The target is a bacterial CopZ zinc binding domain-containing protein.

Target sequence: MNGEADMRNETMFKTCPMCAMNWGTRVDFLHDRTLKLNGYQADFDDLDSGLFLFTHTVDGCCTTMAIRVRDFIDLYSGDKFEQRKTGTEECPGYCLHRDRLEPCGARCECAFVREIIQIILNFPKIPA

Starting nanobody, numbered sequentially along the chain: EVQLVESGGGLVQPGGSLRLSCAASGFTINDPSSIGWVRRAPGKGEELVAGIYARYGGTSYADSVKGRFTISADISKNTAYLQMNSLRVEDTAVYYCANIVYDFSRGGRDYYYWGQGTLVTVSS

A model of the two together, with the target as the first chain:
Amino acid sequence: MNGEADMRNETMFKTCPMCAMNWGTRVDFLHDRTLKLNGYQADFDDLDSGLFLFTHTVDGCCTTMAIRVRDFIDLYSGDKFEQRKTGTEECPGYCLHRDRLEPCGARCECAFVREIIQIILNFPKIPA
Amino acid sequence: EVQLVESGGGLVQPGGSLRLSCAASGFTINDPSSIGWVRRAPGKGEELVAGIYARYGGTSYADSVKGRFTISADISKNTAYLQMNSLRVEDTAVYYCANIVYDFSRGGRDYYYWGQGTLVTVSS
């Protein structure tokens, strides 16, 4: 029996590779106001393997870190679509540009990722 | 096609200065990832010398160059610069400009775009 009482110490989310700042949980990471979601690199062959680009905007760091969409997939539980709309008139083209984080209204296979982006961007921040 | 082209290398005496340029084409340096300078000396590994996140103006430097080197970007020219002052013999290396991201799924830095390098030689 693994001593279930110490579950807190078994969740290590990310450590900054430049300054060694440690975020023990995803919530700690998403609450940190020094982390800026500033990009999304789509992987149209496997959407879960797409990359969110976070920059740690503290003096002497400014490291950009790529984290897979799959680490955030459960943030969204709404509708998902199967049709690829990229390249069609319905698609505004945001997923083709890493710096475009706008919400998308297309009924597209990518739409759930665009929803996750909004959830992350609007996630409550703890003052530094 | 995406390209990063380095220029400005050359031979300089210790204490001298050089300015390296990194001209980008096929993407904007206002991209959400960092632009940085990496150097390789013979028999040594890679050293990330300086990085800039042009969108937010944030910069970082290796301890070995802090106070001597300055990285900057001109978004209108789509170009990053490395001003190298007070050069030392140990700064001798090929300097590469790169688009730099740390990928947690791979446990290492990815250099998405990588120039051909420019040689800096510091000697008497």

All structures and outcomes here are computed predictions, not laboratory measurements.

## Mutant 1: P32G/S33D

Problem: Does the binder's CDR1 benefit from a flexible glycine and an acidic aspartate?

Solution: The calculation disfavors P32G/S33D. Neither this mutant nor the start docks reliably, so contacts cannot explain why. The start remains the working design.

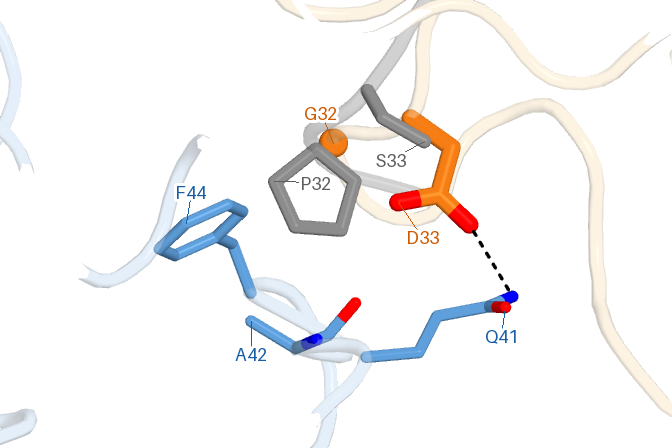
P32G/S33D near target Gln41, Ala42 and Phe44, with the old binder overlaid on the new pose (old side chains gray, new orange, target blue). Dashes in these pictures mark polar contacts in a single prediction; the discussion ignores those that don't recur across predictions.

## Mutant 2: S34N

Problem: What happens when Ser34 in CDR1 becomes asparagine?

Solution: S34N is strongly favored and joins the working design. The previously uncertain pose becomes well defined, with Asn34 hydrogen-bonding to the backbone of target Cys62 and Thr64 and to the Thr64 side chain, while resting against Thr63. Its amide probably bridges backbone groups that serine's short hydroxyl cannot span.

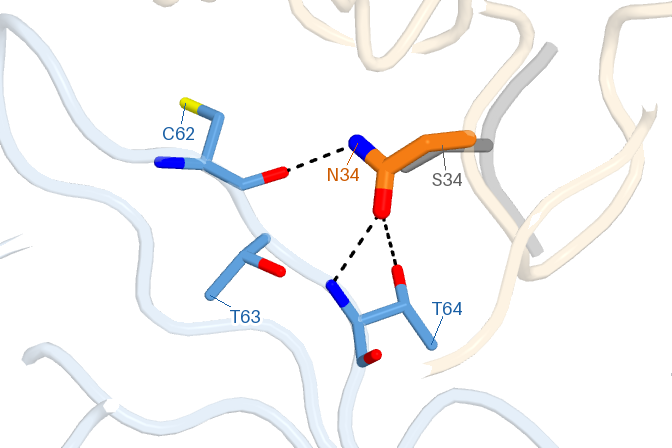
S34N beside target Cys62, Thr63 and Thr64.

## Mutant 3: N34S/Y102W

Problem: How does serine at 34 fare alongside tryptophan in CDR3?

Solution: N34S/Y102W is heavily disfavored, and the docking becomes uncertain. In the working design, Tyr102 touches target Pro17 and pairs its backbone with Thr64 and Ala66. Losing Asn34 could explain the drop by itself, so this says little about tryptophan.

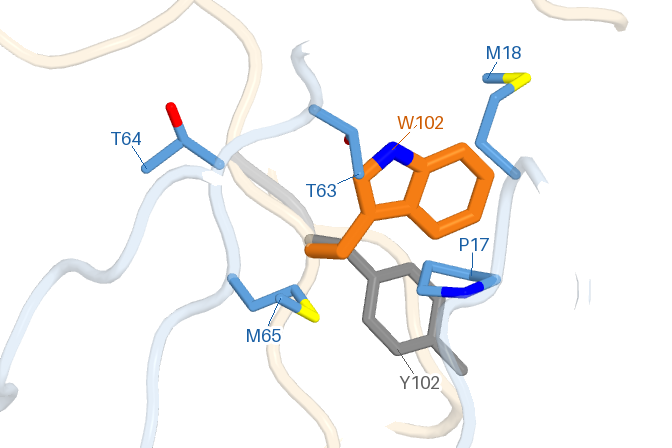
Y102W near target Pro17, Met18 and Thr64.

## Mutant 4: S33H/Y112Q

Problem: What about histidine in CDR1 with glutamine in CDR3?

Solution: The calculation strongly disfavors S33H/Y112Q and finds no dependable pose. Ser33 only grazes target Thr64 and Arg98, whereas Tyr112 hydrogen-bonds to target Gln41 and lies against Arg98. Losing that ring may be costly, but the substitutions cannot be separated.

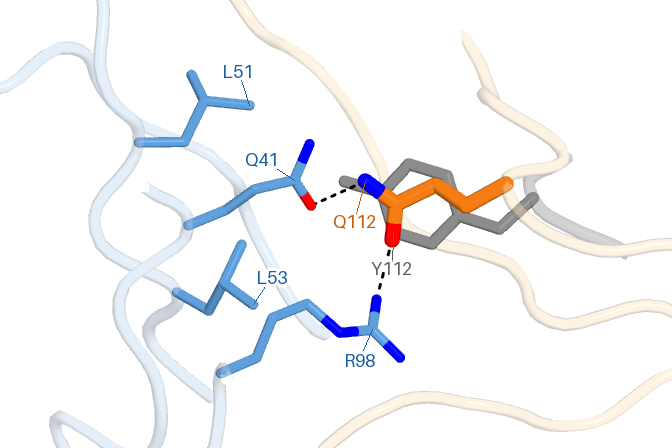
Y112Q near target Gln41 and Arg98.

## Mutant 5: Y53T

Problem: Does threonine suit position 53 in CDR2?

Solution: Y53T is disfavored. Thr53 keeps tyrosine's contact with target Thr55 and trades a hydrogen bond to Asn38 for packing and a backbone-directed bond at Cys62. Binder Ser33 and Tyr56 also gain contacts, so the interface offers no clear explanation.

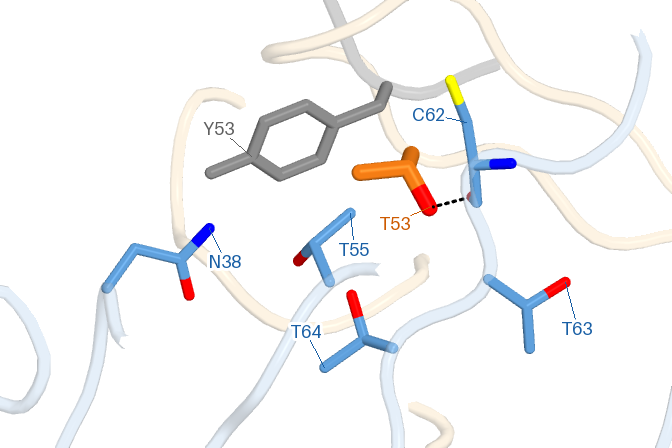
Y53T among target Asn38, Thr55 and Cys62.

## Mutant 6: V101T/R109K

Problem: How does CDR3 respond to one shape-preserving and one charge-preserving substitution?

Solution: V101T/R109K is disfavored by a wide margin, leaving the binder's placement unresolved. Val101 sits against target Thr64, Met65 and Ala66, while binder Arg109 merely brushes Met18. A hydroxyl in valine's snug site is a plausible cause, though neither change is tested alone.

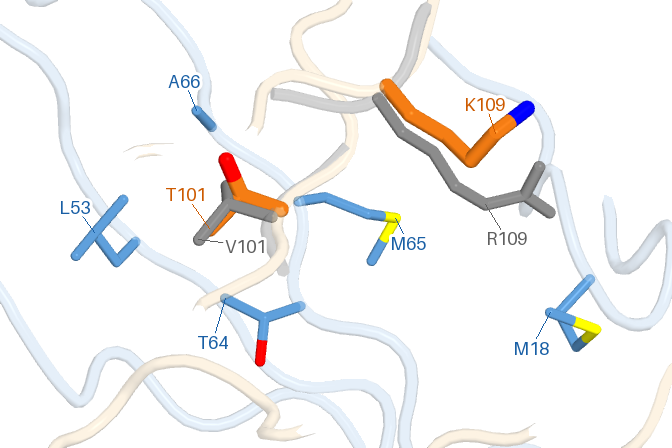
V101T/R109K with target Met18, Thr64, Met65 and Ala66.

## Mutant 7: S33D/N99Q

Problem: What comes of an acid in CDR1 and a longer amide in CDR3?

Solution: S33D/N99Q is strongly disfavored, with no trustworthy pose. Beforehand, Asn99 hydrogen-bonds to target Arg98 and Ser33 lies at that arginine's edge. Aspartate might be expected to suit a positive neighbor, yet this pair shows no benefit.

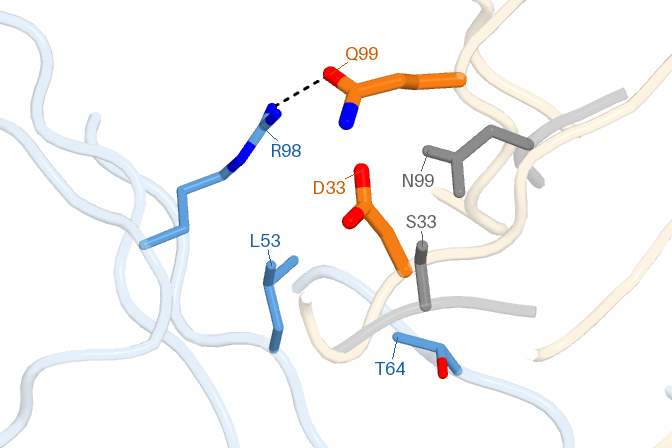
S33D/N99Q near target Leu53, Thr64 and Arg98.

## Mutant 8: P32N/Y56N

Problem: Can asparagines stand in for rings in CDR1 and CDR2?

Solution: The calculation heavily disfavors P32N/Y56N and cannot place the binder with confidence. Pro32 nestles against target Asn38, Gly39, Arg98 and Asp99, and Tyr56 against target Thr57. Polar amides probably replace that packing poorly at one or both sites.

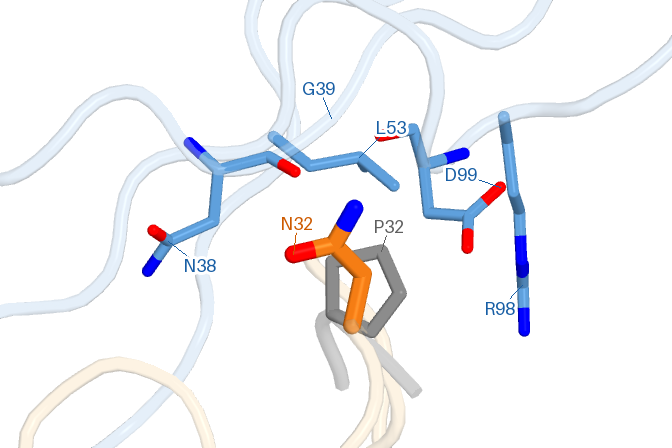
P32N, overlaid on the earlier pose, near target Asn38, Gly39 and Arg98.

## Mutant 9: S33G/R55Q

Problem: What if CDR1 sheds a side chain and CDR2 a positive charge?

Solution: S33G/R55Q is favored, and both substitutions carry forward. Gly33 skims target Thr64 and Arg98 as serine does, while position 55 shifts its light contact from target Asn38 to Lys36. Binder Pro32 gains a backbone hydrogen bond to Arg98, although binder Asp31 approaches the like-charged target Asp99. A resettled CDR1 may contribute, but neither substitution can take sole credit.

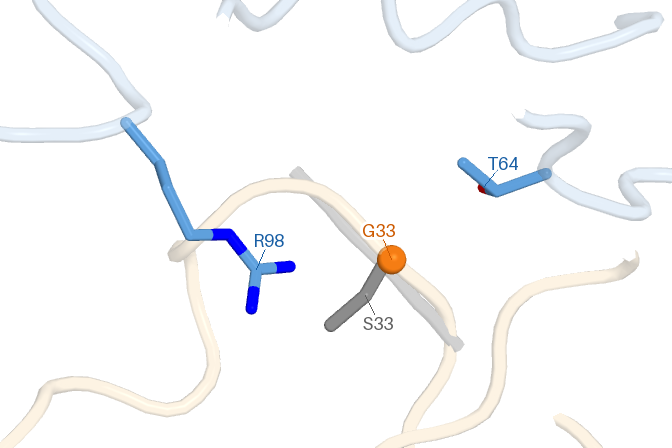
S33G beside target Thr64 and Arg98.

## Mutant 10: N99H/Y113W

Problem: Do larger side chains at the ends of CDR3 matter?

Solution: The calculation is essentially indifferent to N99H/Y113W, so the working design stays. His99 preserves the hydrogen bond to target Arg98, and Trp113 covers that arginine more closely than tyrosine, without evident reward.

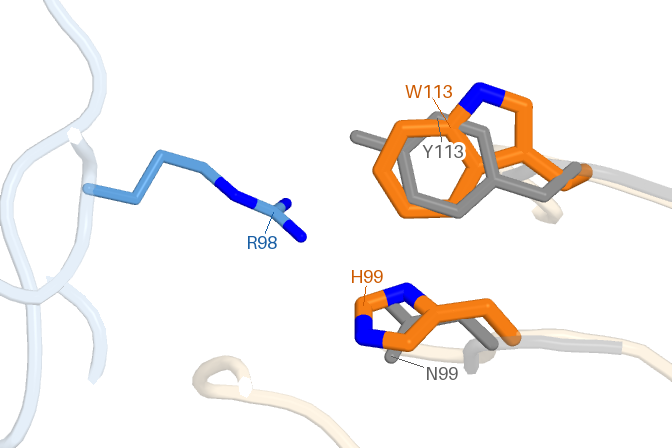
N99H/Y113W around target Arg98.

## Mutant 11: F104A

Problem: What follows from trimming Phe104 in CDR3 to alanine?

Solution: F104A is strongly disfavored. Ala104 retains backbone pairing with target Ala66 and contact with Met65 and Ile67, but no longer reaches Lys14 and Thr15. Binder Ser105 also abandons target Arg68 for Lys14. The ring likely supplies nonpolar coverage across these strands and steadies its neighbors.

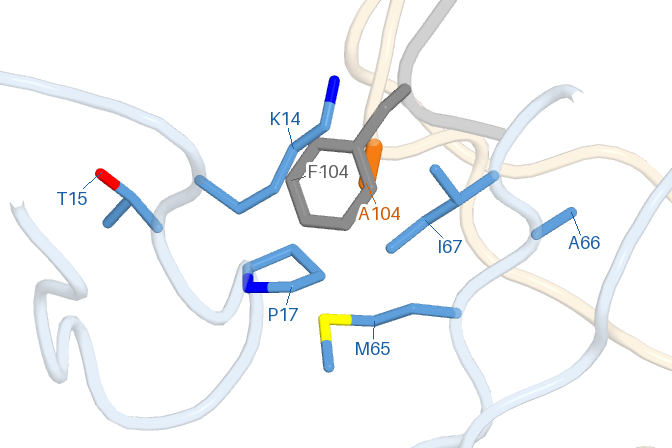
F104A among target Lys14, Thr15, Met65 and Ile67.

## Mutant 12: P32L/Y113M

Problem: How do flexible hydrophobic side chains compare with rings in CDR1 and CDR3?

Solution: P32L/Y113M is sharply disfavored. Neither new residue holds a lasting contact, so proline's broad footprint and tyrosine's faint touch on target Arg98 disappear. Binder Asn34 also loses its bonds to target Thr64. Proline may brace CDR1, although it is never replaced alone.

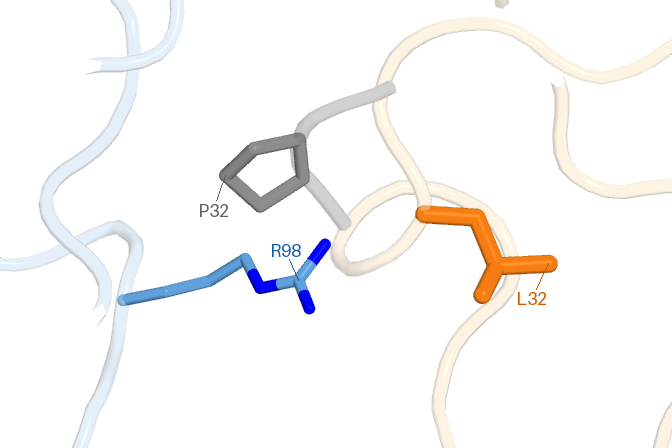
P32L near target Arg98, with the old binder overlaid on the new pose.

## Mutant 13: Y53S

Problem: Does serine suit position 53 in CDR2?

Solution: The calculation favors Y53S, which enters the working design. Ser53 gives up tyrosine's bond to target Asn38 and contact with Thr55, and only grazes Cys62. Binder Tyr56 now reaches Thr55, while Asn34 loses its bond to the target Thr64 side chain. These contacts do not explain the gain, and smallness alone cannot, since threonine is disfavored in an earlier background.

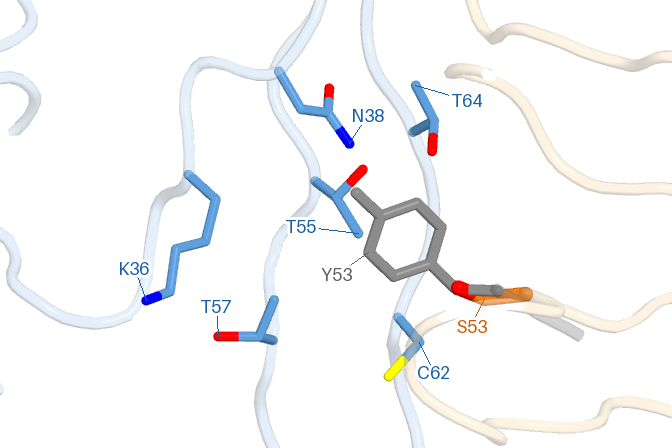
Y53S near target Asn38, Thr55 and Cys62.

## Mutant 14: G33Y/N99H

Problem: What do aromatic rings at 33 in CDR1 and 99 in CDR3 bring?

Solution: G33Y/N99H is favored, and both are kept. Tyr33 leans on target Leu53 and Arg98, where glycine offers almost nothing, while His99 lacks asparagine's hydrogen bond to Arg98. The Pro32 backbone bond moves to target Thr64, and binder Asp31 escapes target Asp99. Tyrosine covering leucine and the arginine stem may drive the gain, though no mutant isolates it.

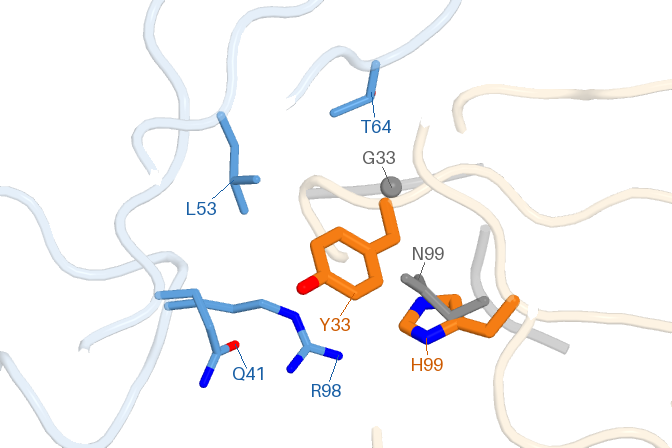
G33Y/N99H near target Leu53, Thr64 and Arg98.

## Mutant 15: Y56R/Y102R

Problem: Can arginines replace tyrosines in CDR2 and CDR3?

Solution: Y56R/Y102R is strongly disfavored, and no reliable pose emerges. Tyr56 spreads over target Lys36, Asn38, Thr55 and Thr57, and Tyr102 meets target Pro17. Lost ring packing or repulsion from Lys36 could be responsible.

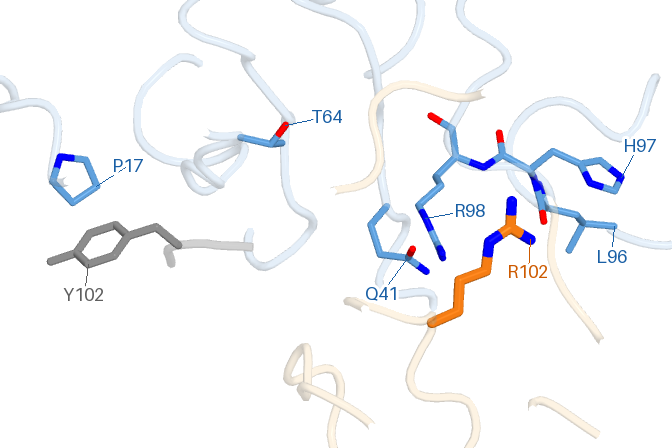
Y102R, overlaid on the earlier pose, with target Pro17, Thr64 and Arg98.

## Mutant 16: N34H/S105M

Problem: How do histidine in CDR1 and methionine in CDR3 fare?

Solution: The calculation heavily disfavors N34H/S105M, leaving the docking in doubt. Methionine cannot reproduce Ser105's hydroxyl bond to target Arg68, and histidine may fit the target backbone at Cys62 and Thr64 less well than asparagine. Either could matter.

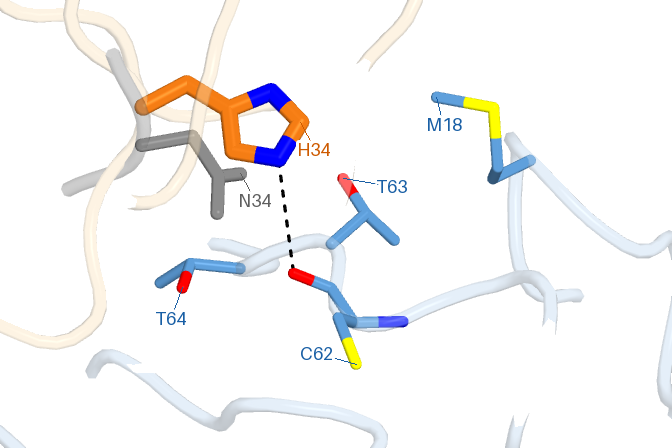
N34H beside target Cys62, Thr63 and Thr64.

## Mutant 17: N34Q/T59H

Problem: What about a longer amide in CDR1 with histidine in CDR2?

Solution: N34Q/T59H is disfavored. His59 turns a glancing contact into backbone pairing with target Gly60. Gln34 touches target Cys62 and bonds to Thr64 through its own backbone, but lacks asparagine's bonds to the target backbone. The longer amide may be out of register, though its effect is not isolated.

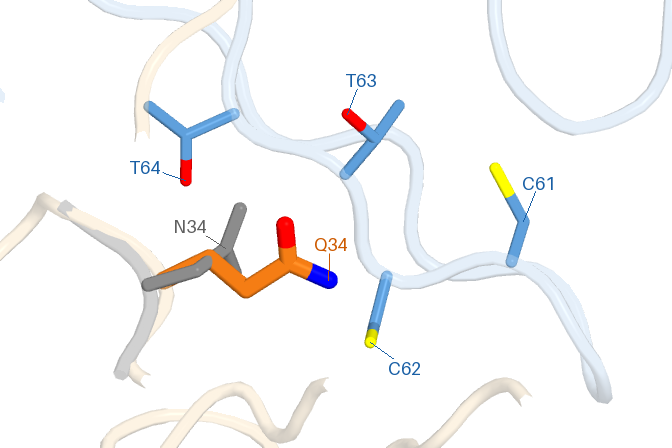
N34Q near target Cys62, Thr63 and Thr64.

## What the target wants

The best design overall is mutant 14, carrying S33Y/S34N/Y53S/R55Q/N99H. It is strongly favored over the start and has a confidently predicted interface.

Final sequence: EVQLVESGGGLVQPGGSLRLSCAASGFTINDPYNIGWVRRAPGKGEELVAGISAQYGGTSYADSVKGRFTISADISKNTAYLQMNSLRVEDTAVYYCAHIVYDFSRGGRDYYYWGQGTLVTVSS

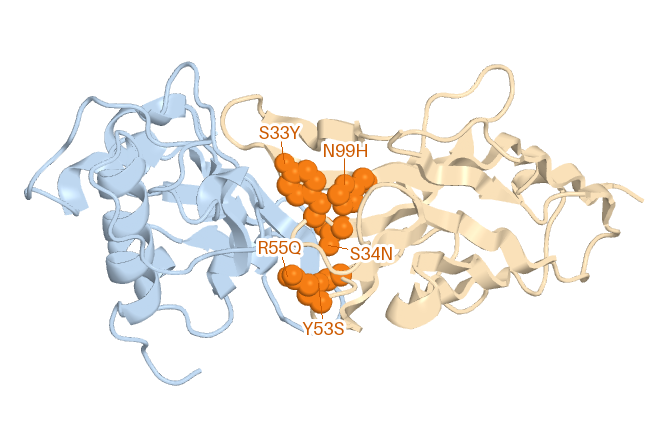
The final complex, with the target pale blue, the binder pale orange and side chains that differ from the start as orange spheres.

In CDR1, the predictions most clearly favor Asn34, whose short amide meets the target backbone at Cys62 and Thr64. They also favor designs with Pro32 and Tyr33 against target Leu53 and Arg98, where binder Asp31 adds a salt bridge.

In CDR3, they favor backbone pairing with target Thr64 and Ala66, supported by nonpolar Val101, aromatic Tyr102 and especially the large ring of Phe104. Binder Asp103 and Ser105 give target Arg68 an acid and a hydroxyl. In CDR2, the favored arrangement has a small Ser53, Gln55 hydrogen-bonding to target Asn38, and Tyr56 covering the nearby surface.

The predictions argue against shrinking Phe104 or replacing Asn34. On the weaker evidence of paired substitutions, they also discourage removing Pro32 or Tyr112, making position 101 polar, and exchanging Tyr56 and Tyr102 for arginines.